# Reading a minibinder interface on a mycobacterial anti-sigma regulatory factor

The starting design is a 70-residue minibinder that lays two helices against a largely helical face of its target, an anti-sigma regulatory factor from Mycobacteriaceae. Every structure and binding effect here is computed, not measured.

Target sequence: MVSYLDDSARFSRMRVAADALSATQIRVEFGSWLQRHFTLSAERFSDLLLAVNEALANAAEFAYTGTPQGGTMDVNAAYDFDSDTLAVTVNDHGRWRVPEPPPVGTSPYSIRGRGIPLMRALADDATIDATPHGTHVTLTWTHLMQSSRSTA

Starting binder: SEAELDDFLQRFFAALAEIDAAALRGETVEVELRPTPGSPIVTFRVAPDDFGAYSYLLYYYLEVRRELRQ

Structure prediction before any mutation:
Amino acid sequence: MVSYLDDSARFSRMRVAADALSATQIRVEFGSWLQRHFTLSAERFSDLLLAVNEALANAAEFAYTGTPQGGTMDVNAAYDFDSDTLAVTVNDHGRWRVPEPPPVGTSPYSIRGRGIPLMRALADDATIDATPHGTHVTLTWTHLMQSSRSTA
Amino acid sequence: SEAELDDFLQRFFAALAEIDAAALRGETVEVELRPTPGSPIVTFRVAPDDFGAYSYLLYYYLEVRRELRQ
């Protein structure tokens, strides 16, 4: 059945329900995959986990807002040994309906809808390709193993 | 300092693990965090489907990281 196996270079979860439970499950599994296959500083591990979480939350919360049945999302991570680069892609098949940003000085509890700056703060590169038929988020970390601060 | 940041990261991951475990059980959890032992405690009450609380945790993490690196 599984067309793609989790191994030292790939992590894949396809056609997963775009909801909070599934997002949590994937985050836990992704963290476990990172720990099994890579030696990362605590800070690099945090950045990876939290950036991917924000991408998952965007797909789960915003992609199917007007669709009561919801939809699915795809998560893929691929590590390239030659470039020491990890790329994580979160795809959905909906259309993000993000609330307008609140005015300056409003409650911090209304922070949803600002995940793109957060992802760009945590990843070396973040691209979002939004279309009426789906959104592609790609997060990239270069020098994954060599940029560790553990060499201090 | 780097020692303070490392200590905070351990406590932050423990809190995240607690939040994730509770979410998989469908339960709301309350966790407490502070940058250092002398800092005021910040309390996070996280429901299983509360995406806003996760984003707030992320902003908190970024602010503490900036503070402790000074």

On the binder's first helix, Leu9, Phe12 and Phe13 cover the target between Ala42 and Leu50, and Asp20 pairs with target Arg27. The second helix runs from Phe51, lodged against target Ala20, Ala57 and Ala60, across a hydrophobic patch formed by target Leu50, Leu118 and Leu122. It ends with Arg65 and Arg69 at an acidic edge, made of target Glu43 and Asp47.

## Step 1: Y61K

Binder Tyr61, on the second helix, lies against target Ser46 and Leu50 and hydrogen-bonds to Asp47. Here Y61K is examined, and predicted binding is essentially unaffected.

The lysine forms a salt bridge with Asp47, hydrogen-bonds to Ser46 and still reaches Leu50, so its long aliphatic stem probably stands in for the ring. The starting design remains the current lead.

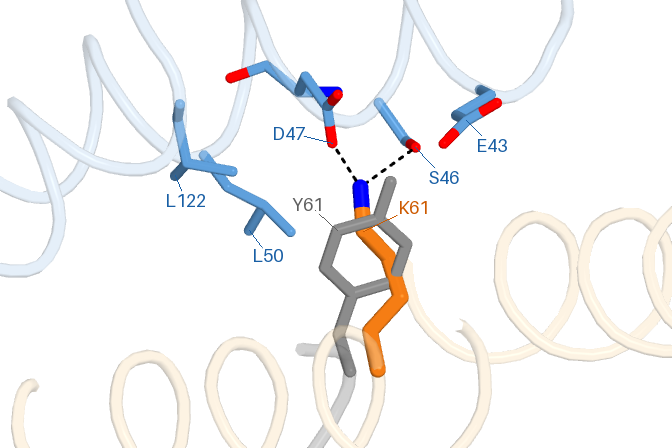
Y61K, with the old side chain in gray, the new one in orange, and target Glu43, Ser46, Asp47, Leu50 and Leu122 in blue. Each close-up shows one of several predicted models, with close polar atoms joined by dashes; the text goes by what most predictions agree on, which may be fewer bonds.

## Step 2: Y54W

Early in the second helix, Tyr54 rests on target Arg27 and Asn53 and hydrogen-bonds to the arginine. When introduced into this binder, Y54W improves predicted binding.

Tryptophan keeps the same neighbours without the hydrogen bond, and binder Ser55 also loses its bond to target Glu54. The broader indole, a good partner for an arginine, may more than repay those losses. Y54W is carried forward.

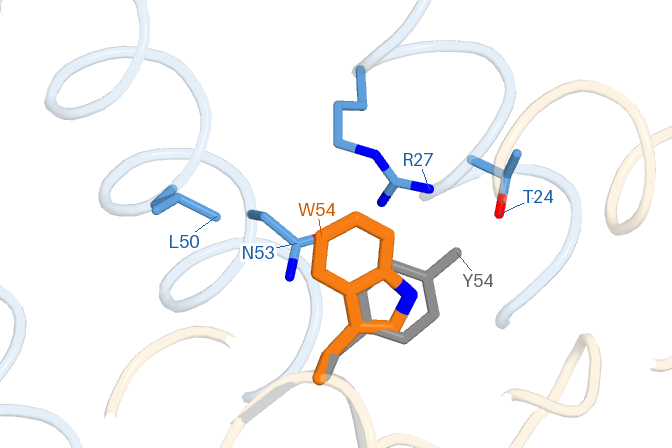
Y54W beside target Thr24, Arg27, Leu50 and Asn53.

## Step 3: L58I

Leu58, midway along the second helix, touches target Leu50, Glu54, Leu118 and Leu122. Swapped into the current lead, L58I boosts modelled binding.

Isoleucine keeps those contacts except for Leu122, while binder Arg65 gives up a hydrogen bond to the backbone of target Ala121. A β-branched shape may fit better here, though the contacts alone do not explain the gain. This variant becomes the current lead.

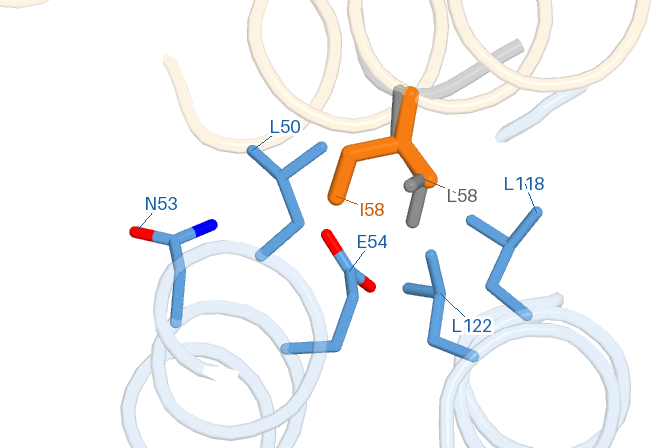
L58I among target Leu50, Asn53, Glu54, Leu118 and Leu122.

## Step 4: F12S/S55Y

Phe12 on the first helix leans on target Leu50, and Ser55 on the second only grazes target Glu54 and Leu118. Predicted binding after F12S/S55Y is far worse than that of the current lead.

Ser12 makes no lasting contact. Tyr55 reaches target Glu54, Ala57, Ile111 and Arg112 and hydrogen-bonds to Asn58 and Glu61, but binder Tyr59 leaves Leu118 and binder Tyr61 loses its bond to the Glu43 backbone. Lost hydrophobic bulk at 12, crowding at 55 or both could be responsible. Neither substitution is kept.

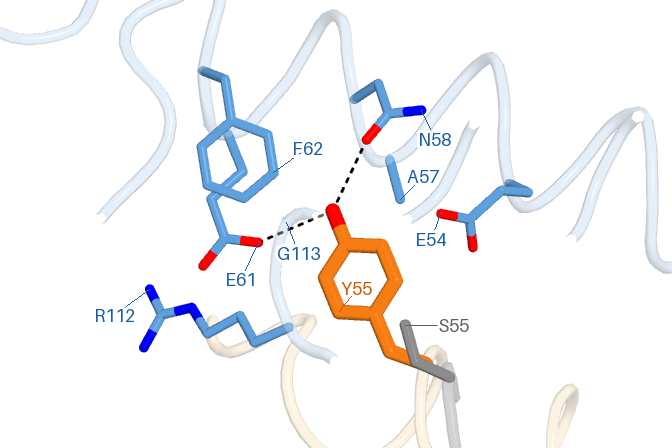
S55Y with target residues including Glu54, Ala57, Asn58, Glu61 and Arg112.

## Step 5: I58T

Binder Ile58 sits against target Leu50, Glu54 and Leu118. The substitution examined here is I58T, and computed binding is enhanced by it.

Threonine keeps the leucines and no longer presses on Glu54. Binder Leu24 gains target Val28 and binder Phe51 gains Ala23, while binder Leu9, Phe13 and Tyr59 lose Ala42, Ser46 and Leu118, respectively. A small, partly polar residue may suit this border between leucines and a carboxylate, letting the helices settle differently. Thr58 goes into the current lead.

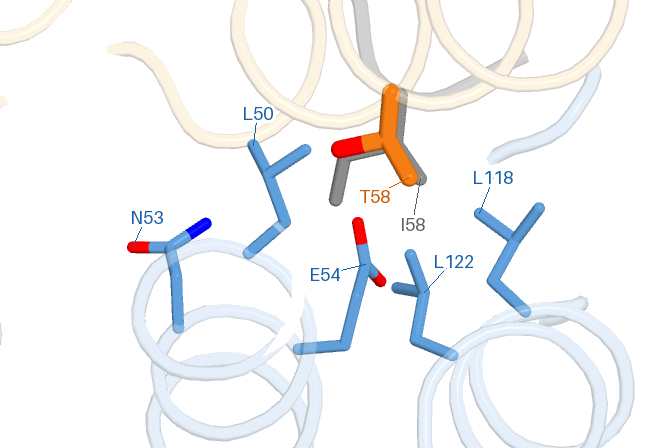
I58T among target Leu50, Asn53, Glu54, Leu118 and Leu122.

## Step 6: T58V

Binder Thr58 contacts target Leu50 and Leu118, and T58V replaces its hydroxyl with a methyl. Introduced into this binder, the substitution impairs predicted binding.

Valine touches Glu54 again, and the interface largely reverts to its earlier arrangement, losing the new contacts with target Val28 and Ala23. Since the side chains are nearly the same size, polarity is the likely source of threonine's advantage. Thr58 stays.

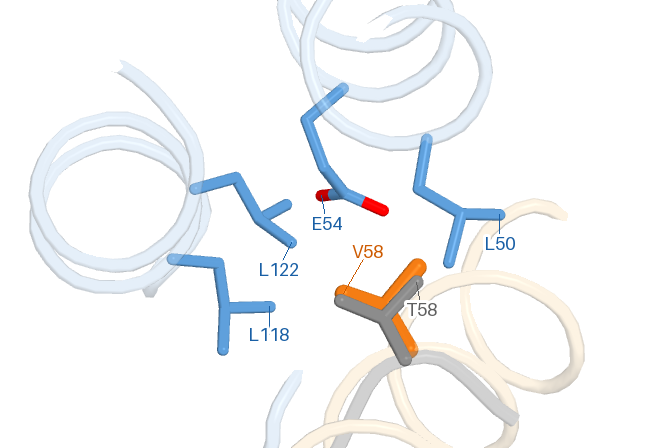
T58V with target Leu50, Glu54, Leu118 and Leu122.

## Step 7: L16F

Leu16, on the first helix, lies against target Ser46 and Leu49. Placed in the current lead, L16F weakens modelled binding.

The ring keeps Leu49 and trades Ser46 for Leu50, and binder Leu24 comes off target Val28. The extra bulk may nudge the first helix out of position, and Leu16 is retained.

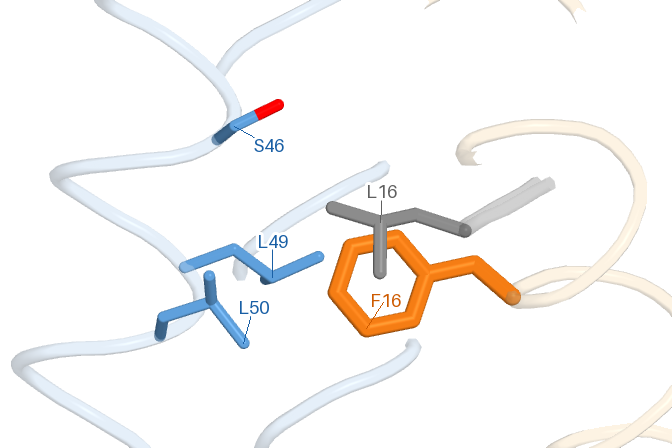
L16F against target Ser46, Leu49 and Leu50.

## Step 8: T58W

T58W puts an indole where the binder's threonine meets target Leu50 and Leu118. Binding afterwards is predicted to be much worse than that of the current lead.

Tryptophan contacts Leu50 and Asn53 but misses Leu118. Binder Leu24 and Phe51 lose target Val28 and Ala23, and binder Tyr61 loses its bond to the Glu43 backbone. Such scattered losses suggest that a large residue at the centre props the surfaces apart. The substitution is dropped.

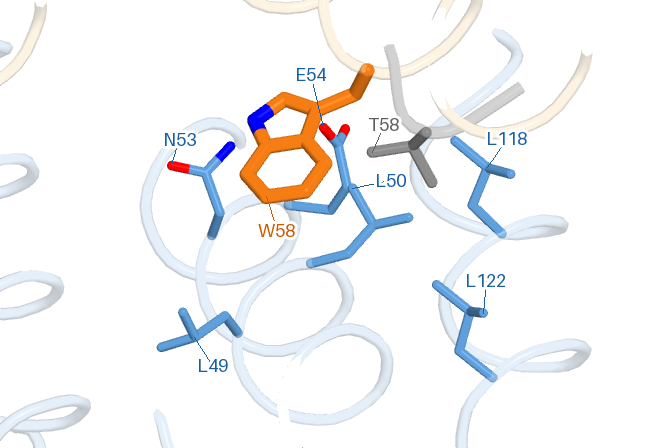
T58W among target Leu49, Leu50, Asn53, Glu54, Leu118 and Leu122.

## Step 9: Y61A

Binder Tyr61 now covers target Ser46, Leu50 and Leu122 and hydrogen-bonds to Asp47 and the Glu43 backbone. Here Y61A is tested, and predicted binding is diminished.

Alanine only brushes Leu50, and binder Trp54 loses its own contact with that residue. Given that lysine was tolerated earlier, the position probably needs enough side chain to cover Leu50. Tyr61 is kept.

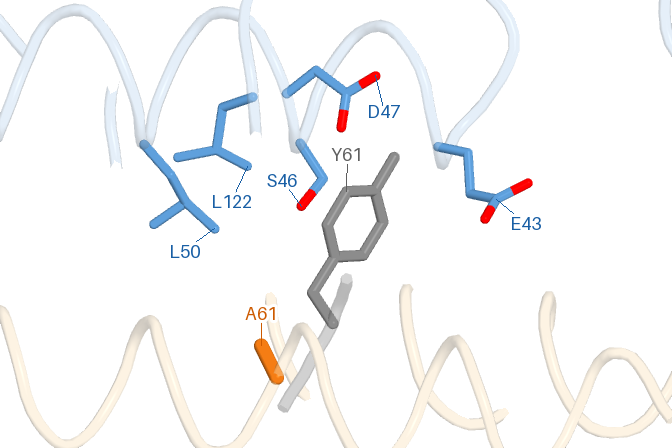
Y61A facing target Glu43, Ser46, Asp47, Leu50 and Leu122.

## Step 10: R65V

Arg65, late in the second helix, lies along target Glu43 and forms salt bridges with it and Asp47. When introduced, R65V has no appreciable effect on computed binding.

Valine scarcely reaches Glu43, and the salt bridges are gone. They may be worth little overall, as is common for ion pairs near solvent. The current lead is unchanged.

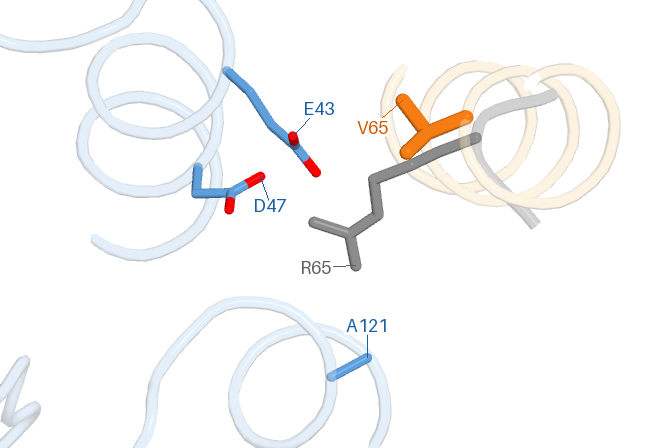
R65V near target Glu43, Asp47 and Ala121.

## Step 11: R65N

R65N gives the same binder arginine, paired with target Glu43 and Asp47, a short polar replacement. Swapped into the current lead, it impairs predicted binding.

Asparagine retains only a hydrogen bond to Glu43. Lost charge cannot be the whole explanation, because valine is neutral too. Asparagine's poor fit to helices, together with its lack of hydrophobic surface, may matter more. Arg65 remains.

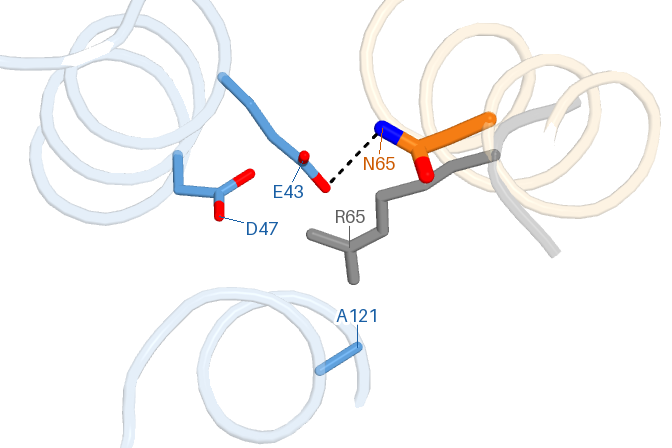
R65N near target Glu43, Asp47 and Ala121.

## Step 12: F13V/Y59E

Phe13 on the first helix touches target Ala42 and Phe45, while Tyr59 on the second now has no persistent partner. Modelled binding after F13V/Y59E is better than that of the current lead.

Val13 holds the same contacts with less bulk, Glu59 reaches target Leu118, and binder Tyr61 settles against Asp47. Either substitution might allow a closer fit, and their contributions cannot be separated. Both are carried forward.

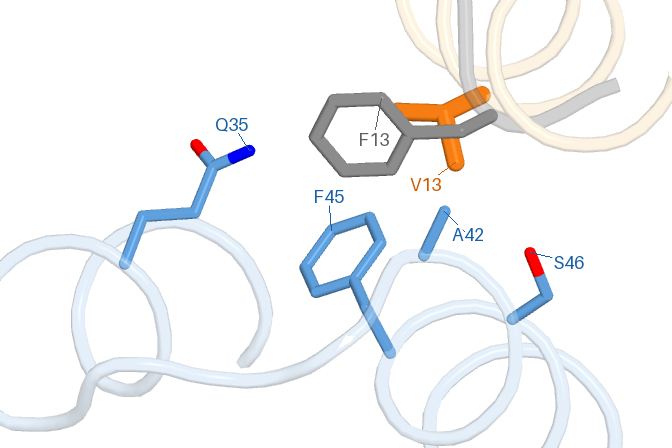
F13V beside target Gln35, Ala42, Phe45 and Ser46.

## Step 13: S55H

In the current lead, binder Ser55 hydrogen-bonds to target Glu54. Here S55H is examined, and it leaves predicted binding about the same.

Histidine keeps that bond, adds another to target Arg114 and lies against Leu118, while binder Tyr61 eases off Asp47. The cost of desolvating polar groups may cancel the added contact. Ser55 stays.

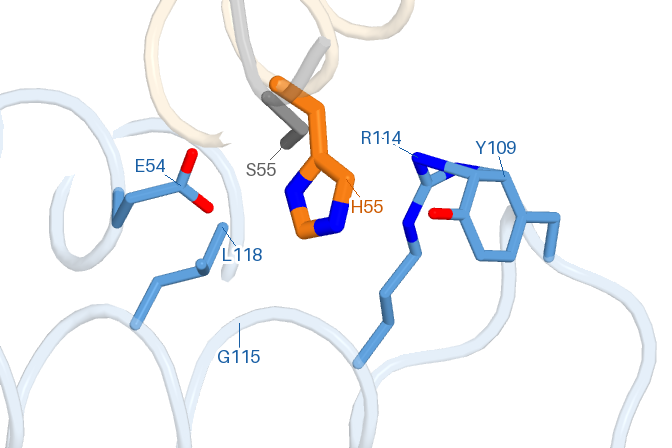
S55H with target Glu54, Tyr109, Arg114, Gly115 and Leu118.

## Step 14: E59N/R65K

On the second helix, Glu59 rests on target Leu118, and Arg65 pairs with target Glu43 and Asp47. Introduced together, E59N/R65K have no clear effect on computed binding.

Lysine preserves the salt bridges, whereas Asn59 only skims Leu118. Unless opposing effects cancel, neither the charge at 59 nor the guanidinium at 65 seems essential. The pair is not adopted.

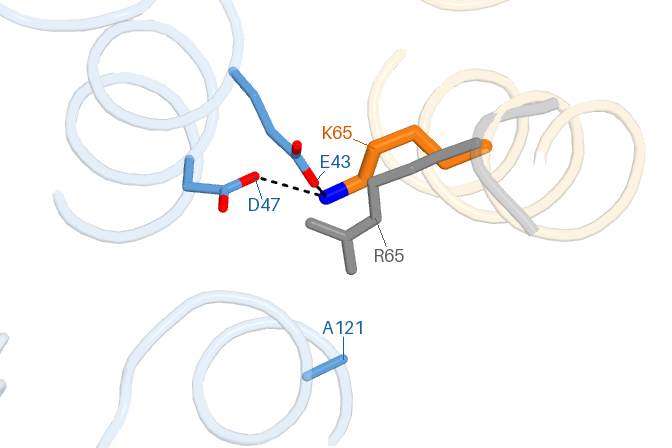
R65K near target Glu43, Asp47 and Ala121.

## Step 15: D49V

Asp49, in the binder loop before the second helix, makes glancing contact with target Ala20. Swapped into the current lead, D49V does not noticeably alter predicted binding.

Valine settles on target Ala20 and Leu21, but this patch is perhaps too peripheral to contribute much. The current lead keeps Asp49.

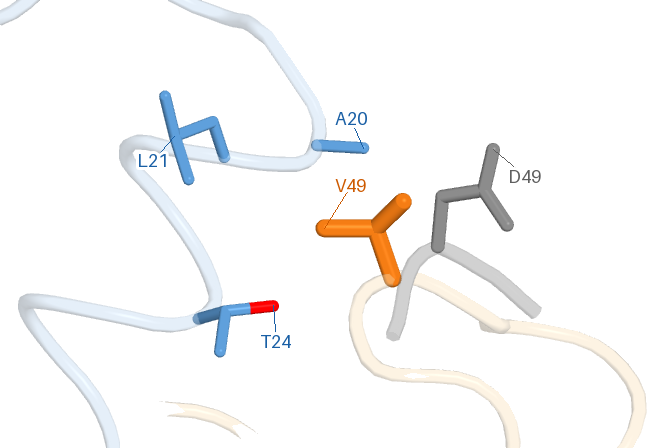
D49V beside target Ala20, Leu21 and Thr24.

## Step 16: F12I

Binder Phe12 now lies over target Ser46 and Leu50. Expected binding after F12I is on par with that of the current lead.

Isoleucine hardly reaches Ser46, but binder Leu16 picks up Ser46 and Leu50, and binder Ala23 meets target Thr24. Other first-helix residues appear to compensate for the missing ring. Phe12 is retained.

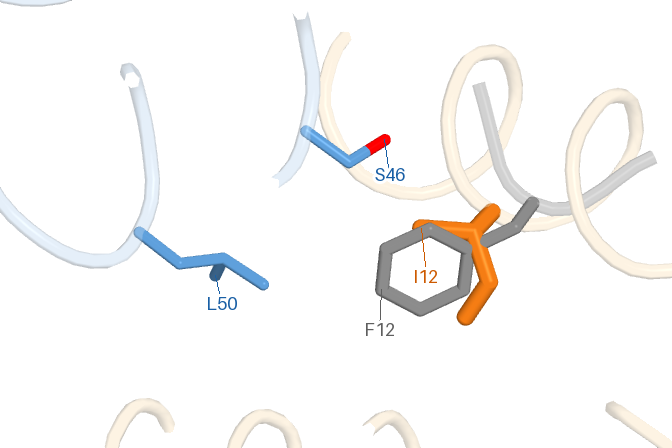
F12I with target Ser46 and Leu50.

## Step 17: Y61F

Binder Tyr61 contacts target Ser46, Asp47, Leu50 and Leu122, with hydrogen bonds to Asp47 and the Glu43 backbone. Y61F, examined here, removes just the hydroxyl, and predicted binding is essentially unaffected.

Phenylalanine loses the hydrogen bonds but still covers Ser46, Leu50 and Leu122. Together with the lysine and alanine results, this suggests that packing is the position's main contribution. Tyr61 stays.

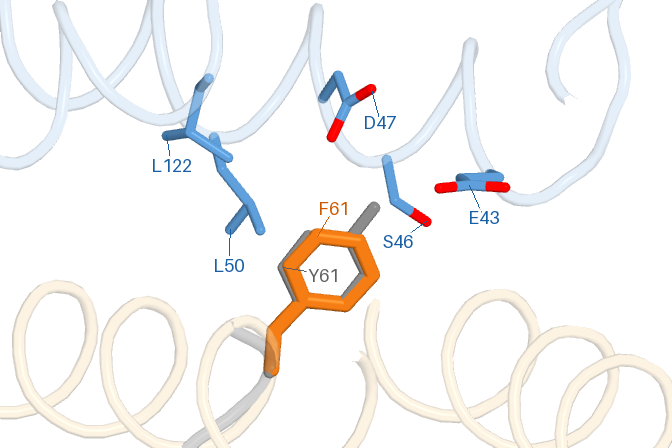
Y61F facing target Glu43, Ser46, Asp47, Leu50 and Leu122.

## The final design

The best design overall is the lead from step 12. It differs from the start by F13V/Y54W/L58T/Y59E and is predicted to bind far better.

Final binder: SEAELDDFLQRFVAALAEIDAAALRGETVEVELRPTPGSPIVTFRVAPDDFGAWSYLTEYYLEVRRELRQ

Its interface is modelled with confidence and also includes salt bridges from binder Glu2 and Asp6 to target Arg149.

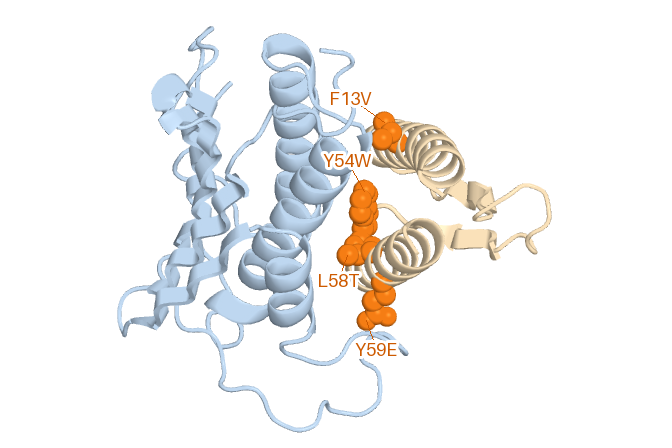
The whole final complex, with the target in pale blue, the binder in pale orange and the F13V/Y54W/L58T/Y59E side chains as orange spheres.

## What this target wants from a binder

The predictions favor an interface built around target Leu50 by binder positions 54, 58 and 61. Position 54 prefers tryptophan to tyrosine against target Arg27 and Asn53. Position 58 does best with small, polar threonine. Position 61 needs a side chain long enough to cover Leu50, and tyrosine, phenylalanine and lysine all serve. Valine at 13 and glutamate at 59 are favored as a pair. Binder Asp20, Leu24, Phe51 and Leu62 also make contact, but their preferences are untested.

The models disfavor tryptophan at 58 strongly, and also valine in place of that threonine, phenylalanine at 16, alanine at 61 and asparagine at 65. Serine at 12 combined with tyrosine at 55 carries a large predicted penalty. Extra contacts from valine at 49 or histidine at 55 bring no clear gain, and the salt bridges at 65 appear dispensable, so the predictions favor a well-fitted centre over a greater number of contacts.